# A nanobody against a Flammeovirga T9SS sorting domain protein

The target is a T9SS type A sorting domain-containing protein from the bacterium Flammeovirga. The sequence used here may represent a single domain of it.

Target sequence: MLLEKLTLSAPKWELINWKLYPTLVTDITTIFPPNKNDKYLIEIWDLGNLKQFFSEFSEGETILDTSKWVKGTYRIDITFKEQRHSYKVLKTT

Starting nanobody (VHH, 120 residues): QVQLQESGGGLVQPGGSLRLSCAASGSSVTNYDMGWYRQDPGKGRELVALIFRSGSTEYAGSVKGRFTISRDNAKNTVYLEMSSLKPEDTAVYYCNARPKDLSPGGDQFWGQGTQVTVSS

Backbone model:
Amino acid sequence: MLLEKLTLSAPKWELINWKLYPTLVTDITTIFPPNKNDKYLIEIWDLGNLKQFFSEFSEGETILDTSKWVKGTYRIDITFKEQRHSYKVLKTT
Amino acid sequence: QVQLQESGGGLVQPGGSLRLSCAASGSSVTNYDMGWYRQDPGKGRELVALIFRSGSTEYAGSVKGRFTISRDNAKNTVYLEMSSLKPEDTAVYYCNARPKDLSPGGDQFWGQGTQVTVSS
């Protein structure tokens, strides 16, 4: 049964309808904001080296080229209207 | 691809104003998200302002309310109007054209930069 009411531990309201797909990546992954005019900050961390290597604003759907990423685990942070949500992404090849 | 040429930099006193221009050739500015970045010697490059293809804008917090980015599609030119300039705004300013596909270390197009110095 899905949650039918707001809880204090629920994700922030603005980020519920955001998608990042796929999270098992080879060449690309795509960020899908709920609205085509949504503006947001993308920050990408290489968790193997504990290093941020990407920080850019974007608007609407964003294709991230992962083809040159070293195999490993990454965190992609999306900040929209001062609310941050993180996605764990695995570069498999 | 697009070539970018910045102009309008110079020496200005604190509180002063400057207008930077970025003339594009080889492609239309409307094909890119356009931006201004700045860099101090020995530091990384930081975003100053973006104008997206849609015409919407984003600013670094340190310049919000003082700087305005705009685009003139007929002249294929992007501007940065800078007012209330502070010594910490001293940097080389670069115009940037960013393609739709974002790639860390990927293809973005840069001008050669224009120096802005804010000093009494």
């Amino acid at each position: 049964m899905l949650l039918e009411k707001l809880t204090l531990s629920a994700p922030k309201w603005e980020l519920i309808n955001w998608k990042l797909y796929p999270t098992l990546v080879t060449d690309i992954t795509t960020i899908f904001p709920p609205n085509k005019n949504d503006k947001y900050l993308i920050e990408i961390w290489d968790l193997g080296n504990l290093k941020q290597f990407f920080s850019e604003f974007s608007e609407g759907e964003t294709i991230l080229d992962t083809s040159k990423w070293v195999k490993g685990t990454y965190r992609i942070d999306i900040t929209f209207k001062e609310q941050r949500h993180s996605y764990k992404v695995l570069k498999t090849t | 691809q697009v070539q970018l040429q910045e102009s309008g930099g110079g020496l200005v006193q604190p509180g002063g104003s400057l207008r930077l221009s970025c003339a594009a050739s080889g492609s239309s500015v409307t094909n890119y998200d356009m931006g201004w970045y700045r860099q101090d010697p020995g530091k990384g490059r930081e975003l100053v302002a973006l104008i997206f293809r849609s015409g919407s804008t984003e600013y670094a917090g340190s310049v919000k309310g003082r700087f305005t980015i705009s685009r003139d599609n007929a002249k294929n030119t992007v501007y940065l109007e800078m007012s209330s300039l502070k010594p910490e705004d001293t940097a080389v300013y670069y115009c940037n054209a960013r393609p739709k596909d974002l790639s860390p270390g990927g293809d973005q197009f840069w001008g050669q930069g224009t120096q802005v110095t804010v000093s009494s």

The site lies mostly on the target's strands, taking in Lys39, Ile44, Phe53, Phe54, Glu56 to Glu59 and Thr62 to Asp65, together with the loop residues Lys68 and Trp69. Numbering runs sequentially along each chain and follows no antibody scheme. All structures and binding outcomes described here are computed predictions, not measurements.

In the starting design, the binder's CDR2 and nearby framework meet target Lys39 and Glu56 to Glu59. Its CDR3 reaches from target Glu56 across Phe53 and Phe54 to the strand bearing Ile63 and Asp65. Each step alters the current lead, the best design so far, and is compared with it.

## Step 1: Phe52Tyr

Phe52Tyr, in CDR2, is expected to hurt binding. Binder Phe52 rests against target Lys39, Phe57, Ser58 and Glu59. Tyrosine keeps the ring and adds a hydroxyl, which may lack room or a hydrogen-bond partner here. The variant cannot be placed reliably on the target, so this remains an inference. Phe52 stays.

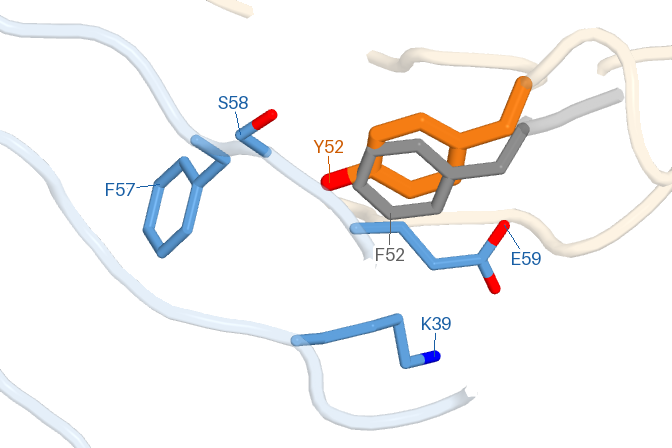
Phe52Tyr beside target Lys39, Phe57, Ser58 and Glu59, with the old side chain gray, the new one orange and the target's residues blue. These views use one predicted model apiece and draw its polar contacts as dashes; the description keeps to bonds found in a majority of the models.

## Step 2: Ser56Gln and Leu102Asp

Together, Ser56Gln in CDR2 and Leu102Asp in CDR3 are expected to hurt badly. Binder Ser56 touches target Lys39 and hydrogen-bonds to Glu59. Binder Leu102 lies against target Phe54 and Thr62, while its backbone hydrogen-bonds to the backbone of Ile63 and Asp65, much as neighbouring strands pair in a sheet.

No dependable arrangement emerges for the variant. Aspartate would bring a charge into a largely nonpolar spot, and glutamine may be too long to reproduce serine's bond. Either could be responsible, and neither is kept.

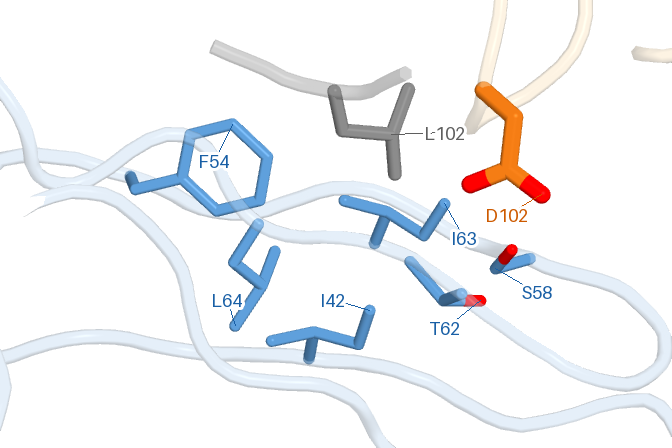
Leu102Asp laid onto the earlier design's pose, among target Ile42, Phe54, Ser58, Thr62, Ile63 and Leu64.

## Step 3: Leu50Tyr and Arg98His

Pairing Leu50Tyr in CDR2 with Arg98His in CDR3 is expected to do considerable harm. In the current lead, binder Leu50 contacts target Phe57, and binder Arg98 forms a salt bridge with target Glu56 and a hydrogen bond to the backbone of Phe57.

The variant's position is uncertain. Histidine, shorter and mostly uncharged, is unlikely to do both of arginine's jobs, and tyrosine may crowd the target's ring. The effects cannot be separated, and both changes are dropped.

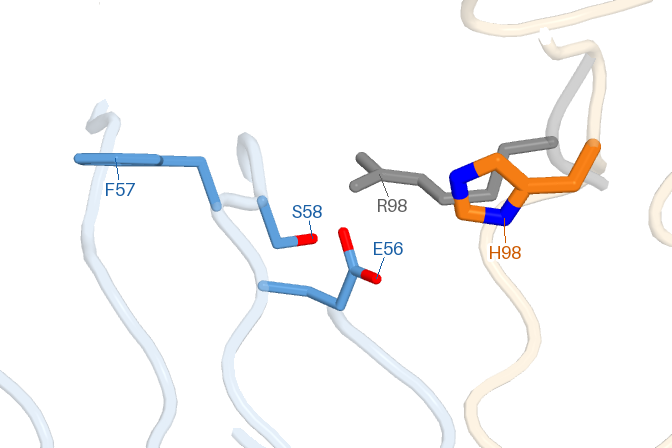
Arg98His superimposed on the earlier design's pose, near target Glu56, Phe57 and Ser58.

## Step 4: Phe52Ile and Arg98Lys

Phe52Ile with Arg98Lys is expected to hurt severely. Isoleucine removes the binder's aromatic ring from beside target Phe57. Lysine preserves the positive charge facing target Glu56 but lacks the branched guanidinium group that lets arginine donate hydrogen bonds in several directions. Without a trustworthy model of this complex, both are only plausible causes, and the current lead is unchanged.

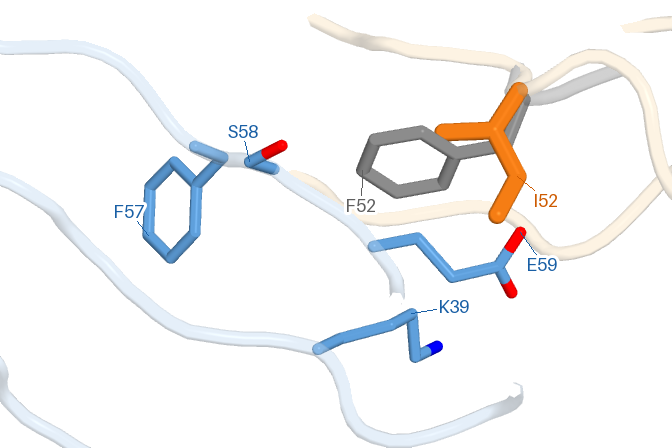
Phe52Ile laid onto the earlier design's pose, with target Lys39, Phe57, Ser58 and Glu59.

## Step 5: Phe52Val

On its own, Phe52Val is expected to hurt a great deal. Valine is hydrophobic but small, and probably cannot span the surface that phenylalanine covers between target Lys39 and Glu59. The prediction settles on no clear binding mode, and the change is discarded.

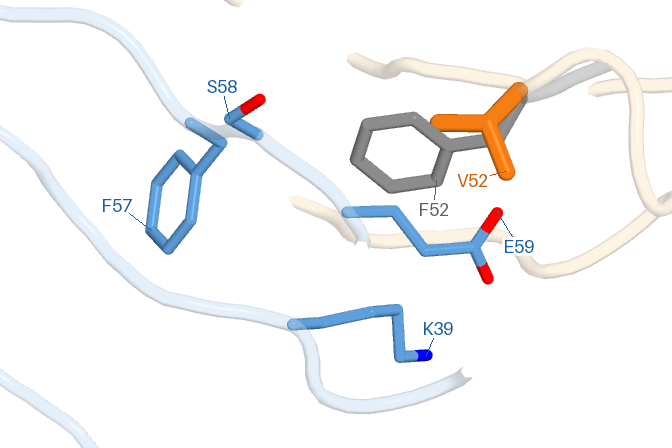
Phe52Val overlaid on the earlier design's pose, beside target Lys39, Phe57, Ser58 and Glu59.

## Step 6: Phe52Leu

The change Phe52Leu is also expected to hurt greatly, and is set aside. Leucine reaches farther than valine, yet this variant too lacks a reliable placement. Hydrophobicity alone appears insufficient: a flat ring may fit against target Phe57 and the long side chain of Lys39 in a way that a branched chain cannot.

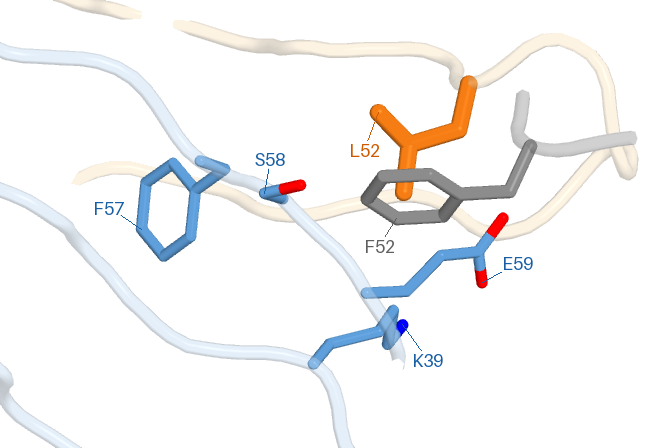
Phe52Leu with target Lys39, Phe57, Ser58 and Glu59.

## Step 7: Phe52His

With Phe52His, the expected harm is again large. Histidine offers target Phe57 a flat ring, but a smaller and more polar one, and its contacts cannot be assigned with confidence. Of the single replacements at binder position 52, tyrosine costs least, which suggests a preference for a six-membered aromatic ring without polar additions. The current lead keeps phenylalanine.

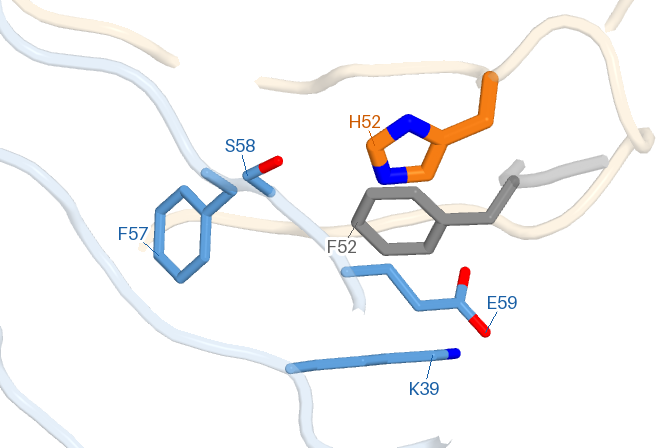
Phe52His with target Lys39, Phe57, Ser58 and Glu59.

## Step 8: Lys100Tyr

In CDR3, Lys100Tyr is expected to hurt. Binder Lys100 only grazes target Ile63, and the variant has no well-defined position on the target, so the contacts do not explain the result. Lysine is retained.

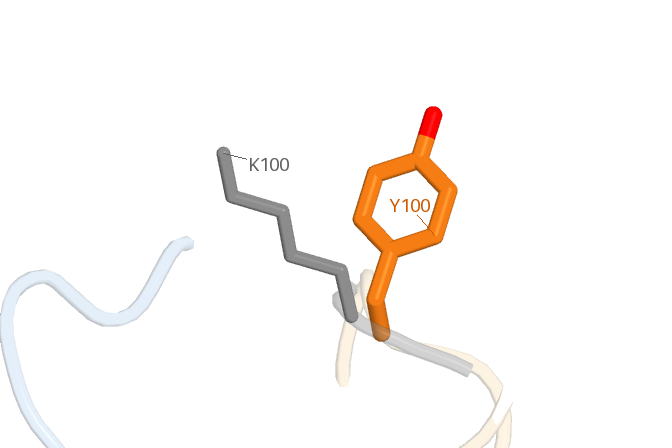
Lys100Tyr, with no target residue close enough to be drawn.

## Step 9: Asp101Ile

Asp101Ile, at the next position in CDR3, is expected to help. The binder's aspartate lies against target Ile63, and isoleucine keeps that contact while also reaching Asp65. It probably makes a better partner for the nonpolar Ile63, and it removes a negative charge from the vicinity of an acidic target residue.

Nearby binder residues gain contacts too: Leu102 now meets target Leu64, and Pro104 meets target Ile44 and Trp69, as though the loop sits more snugly. This variant becomes the current lead.

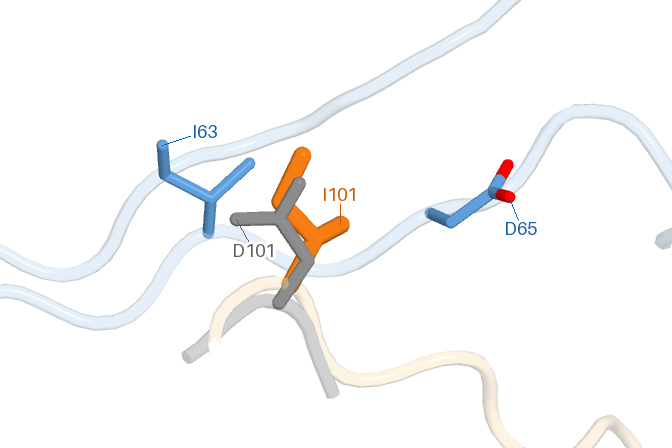
Asp101Ile beside target Ile63 and Asp65.

## Step 10: Glu58Leu and Leu102Ile

Glu58Leu in CDR2, combined with Leu102Ile in CDR3, is expected to help greatly. Binder Glu58 forms a salt bridge with target Lys39 and touches Phe57, whereas leucine gives up the charge pair and lies against both residues. Binder Ile102 preserves the backbone bonds to target Ile63 and Asp65 and the contacts with Phe54 and Leu64, though the one with Thr62 drops out. The hydrogen bonds from binder Tyr37 to target Glu56 and from the backbone of binder Thr57 to target Lys39 also disappear.

Exposed polar interactions compete with water, so a better nonpolar fit may outweigh these losses. Neither change can be credited alone, and both pass into the current lead.

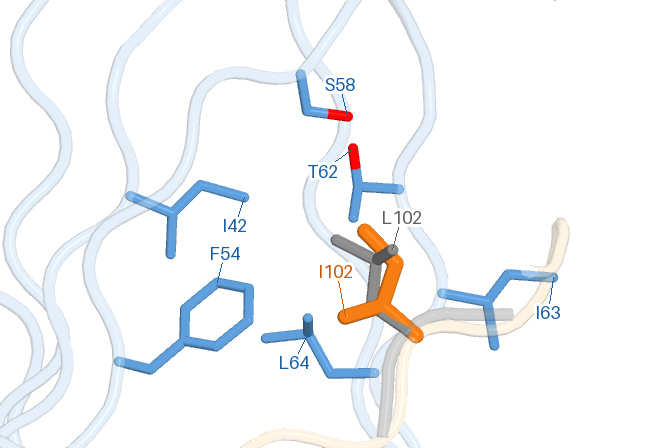
Leu102Ile among target Ile42, Phe54, Ser58, Thr62, Ile63 and Leu64.

## Step 11: Pro104Ile

Pro104Ile, in CDR3, is expected to hurt badly. Binder Pro104 nestles among target Ile44, Phe53, Phe54, Leu64 and Trp69, of which isoleucine reaches only Phe53 and Trp69. Binder Tyr37 regains its bond to target Glu56 and binder Ser103 touches target Asp65, but these do not compensate. Proline's compact ring probably both fits this hydrophobic cluster and holds the loop in shape. It stays.

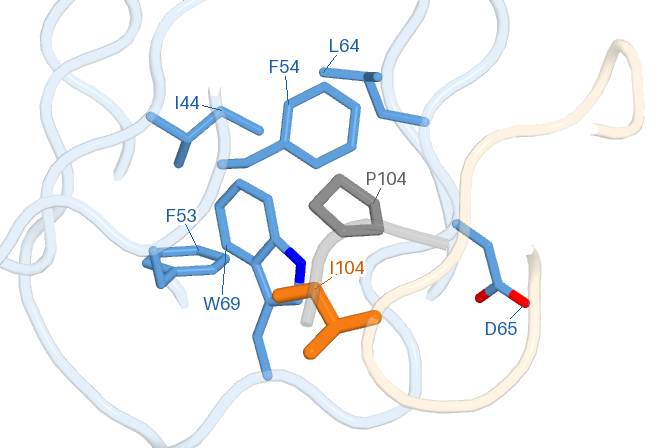
Pro104Ile with target Ile44, Phe53, Phe54, Leu64, Asp65 and Trp69.

## Step 12: Ser54Thr

Ser54Thr, in CDR2, is expected to make little difference. Both side chains carry a hydroxyl and both hydrogen-bond to target Glu59, so the extra methyl group seems to be tolerated without adding anything. The current lead keeps serine.

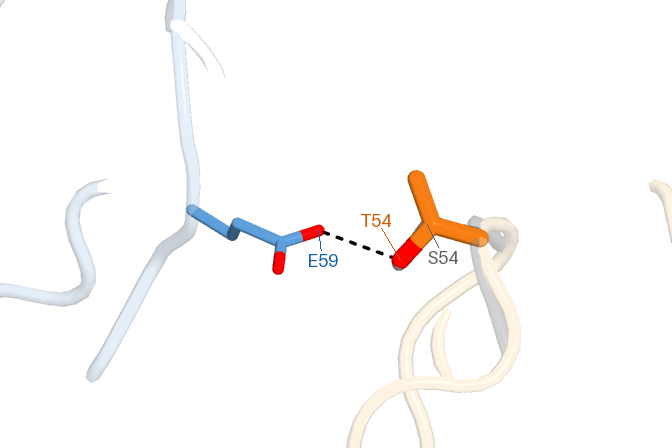
Ser54Thr beside target Glu59.

## Step 13: Gly105Leu

The CDR3 change Gly105Leu is expected to help. Binder Gly105, with no side chain, merely brushes target Phe53, while leucine lies against Phe53, Lys68 and Trp69. The neighbours adjust: binder Ser103 gains contact and a hydrogen bond with target Asp65, and binder Pro104 loses touch with target Leu64 and Trp69. Covering the aromatic patch with a nonpolar side chain plausibly repays that loss, and Leu105 joins the current lead.

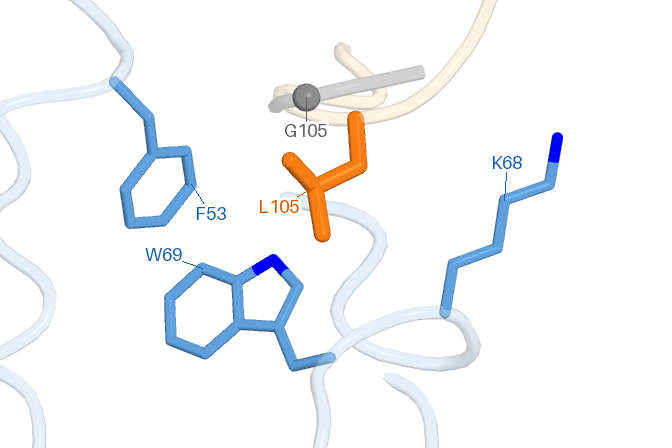
Gly105Leu with target Phe53, Lys68 and Trp69.

## Step 14: Leu50Ile and Ser56Lys

Made together in CDR2, Leu50Ile and Ser56Lys are expected to hurt severely. Binder residue 50 is by now only in marginal contact with target Phe57, whichever side chain it bears. Binder Lys56 loses serine's hydrogen bond to target Glu59 and leans on Asn37 instead, while the backbone of binder Thr57 recovers its bond to target Lys39.

The lost hydroxyl bond is the more visible suspect, although an effect of isoleucine cannot be excluded. Neither change is kept.

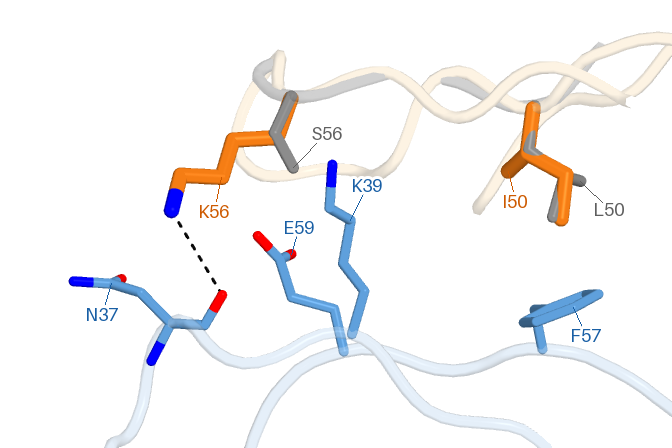
Ser56Lys and Leu50Ile with target Asn37, Lys39, Phe57 and Glu59.

## Step 15: Ser54Lys and Leu58Pro

From Ser54Lys and Leu58Pro, both in CDR2, substantial harm is expected. Binder Lys54 trades the hydrogen bond with target Glu59 for one with the backbone of target Lys36. As in the previous step, placing lysine near a glutamate does not produce a salt bridge.

Binder Pro58 holds no steady contact where leucine meets target Lys39 and Phe57, and proline may also distort the local backbone. Either loss could account for the outcome, and the pair is dropped.

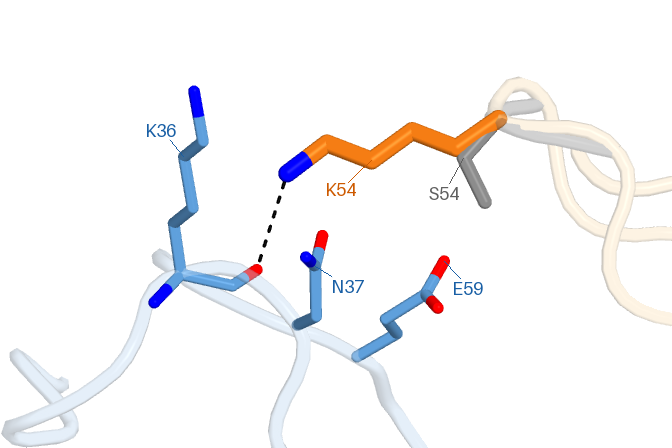
Ser54Lys with target Lys36, Asn37 and Glu59.

## Step 16: Lys100Arg

Lys100Arg is expected to leave binding about the same, and lysine stays. Either side chain at this CDR3 position only skims target Ile63. Since arginine is tolerated where tyrosine is not, a flexible, positively charged residue may suit the loop or this rather acidic site, although no direct contact shows it.

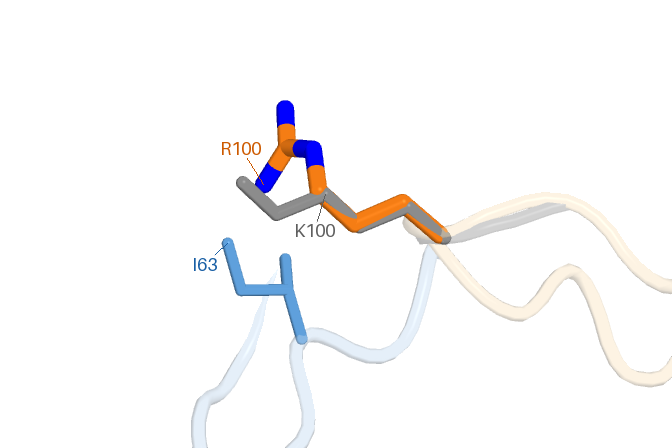
Lys100Arg near target Ile63.

## The final design

The best design is the one reached in step 13, carrying Glu58Leu, Asp101Ile, Leu102Ile and Gly105Leu. It is predicted to bind far better than the starting nanobody, and its interface is modelled with confidence.

Final sequence: QVQLQESGGGLVQPGGSLRLSCAASGSSVTNYDMGWYRQDPGKGRELVALIFRSGSTLYAGSVKGRFTISRDNAKNTVYLEMSSLKPEDTAVYYCNARPKIISPLGDQFWGQGTQVTVSS

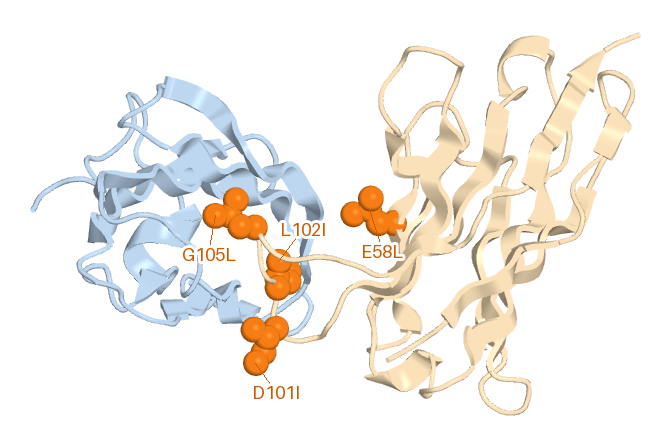
The whole final complex, with the target pale blue, the binder pale orange and the side chains that differ from the start as orange spheres.

## What this target wants from a binder

Around target Lys39 and Phe57, the predictions favor nonpolar cover: phenylalanine at binder position 52, supported by framework Leu47 and by Leu58, whose benefit appears only jointly with Ile102. The target's acidic residues take polar partners. Glu59 pairs with small hydroxyl side chains at binder positions 54 and 56, Glu56 with binder Arg98 and Gln108, and Asp65 with binder Ser103.

In CDR3, the predictions favor backbone pairing from position 102 to target Ile63 and Asp65, surrounded by hydrophobic side chains. Binder Ile101 covers target Ile63, binder Ile102 meets target Phe54 and Leu64, and binder Pro104 and Leu105 share the patch formed by target Ile44, Phe53, Phe54 and Trp69.

They disfavor every tested replacement of binder Phe52, as well as isoleucine at 104 and tyrosine at 100. On the less direct evidence of paired changes, they also argue against replacing Arg98 or Leu50, putting long side chains at 54 or 56, and introducing proline at 58 or a negative charge at 102.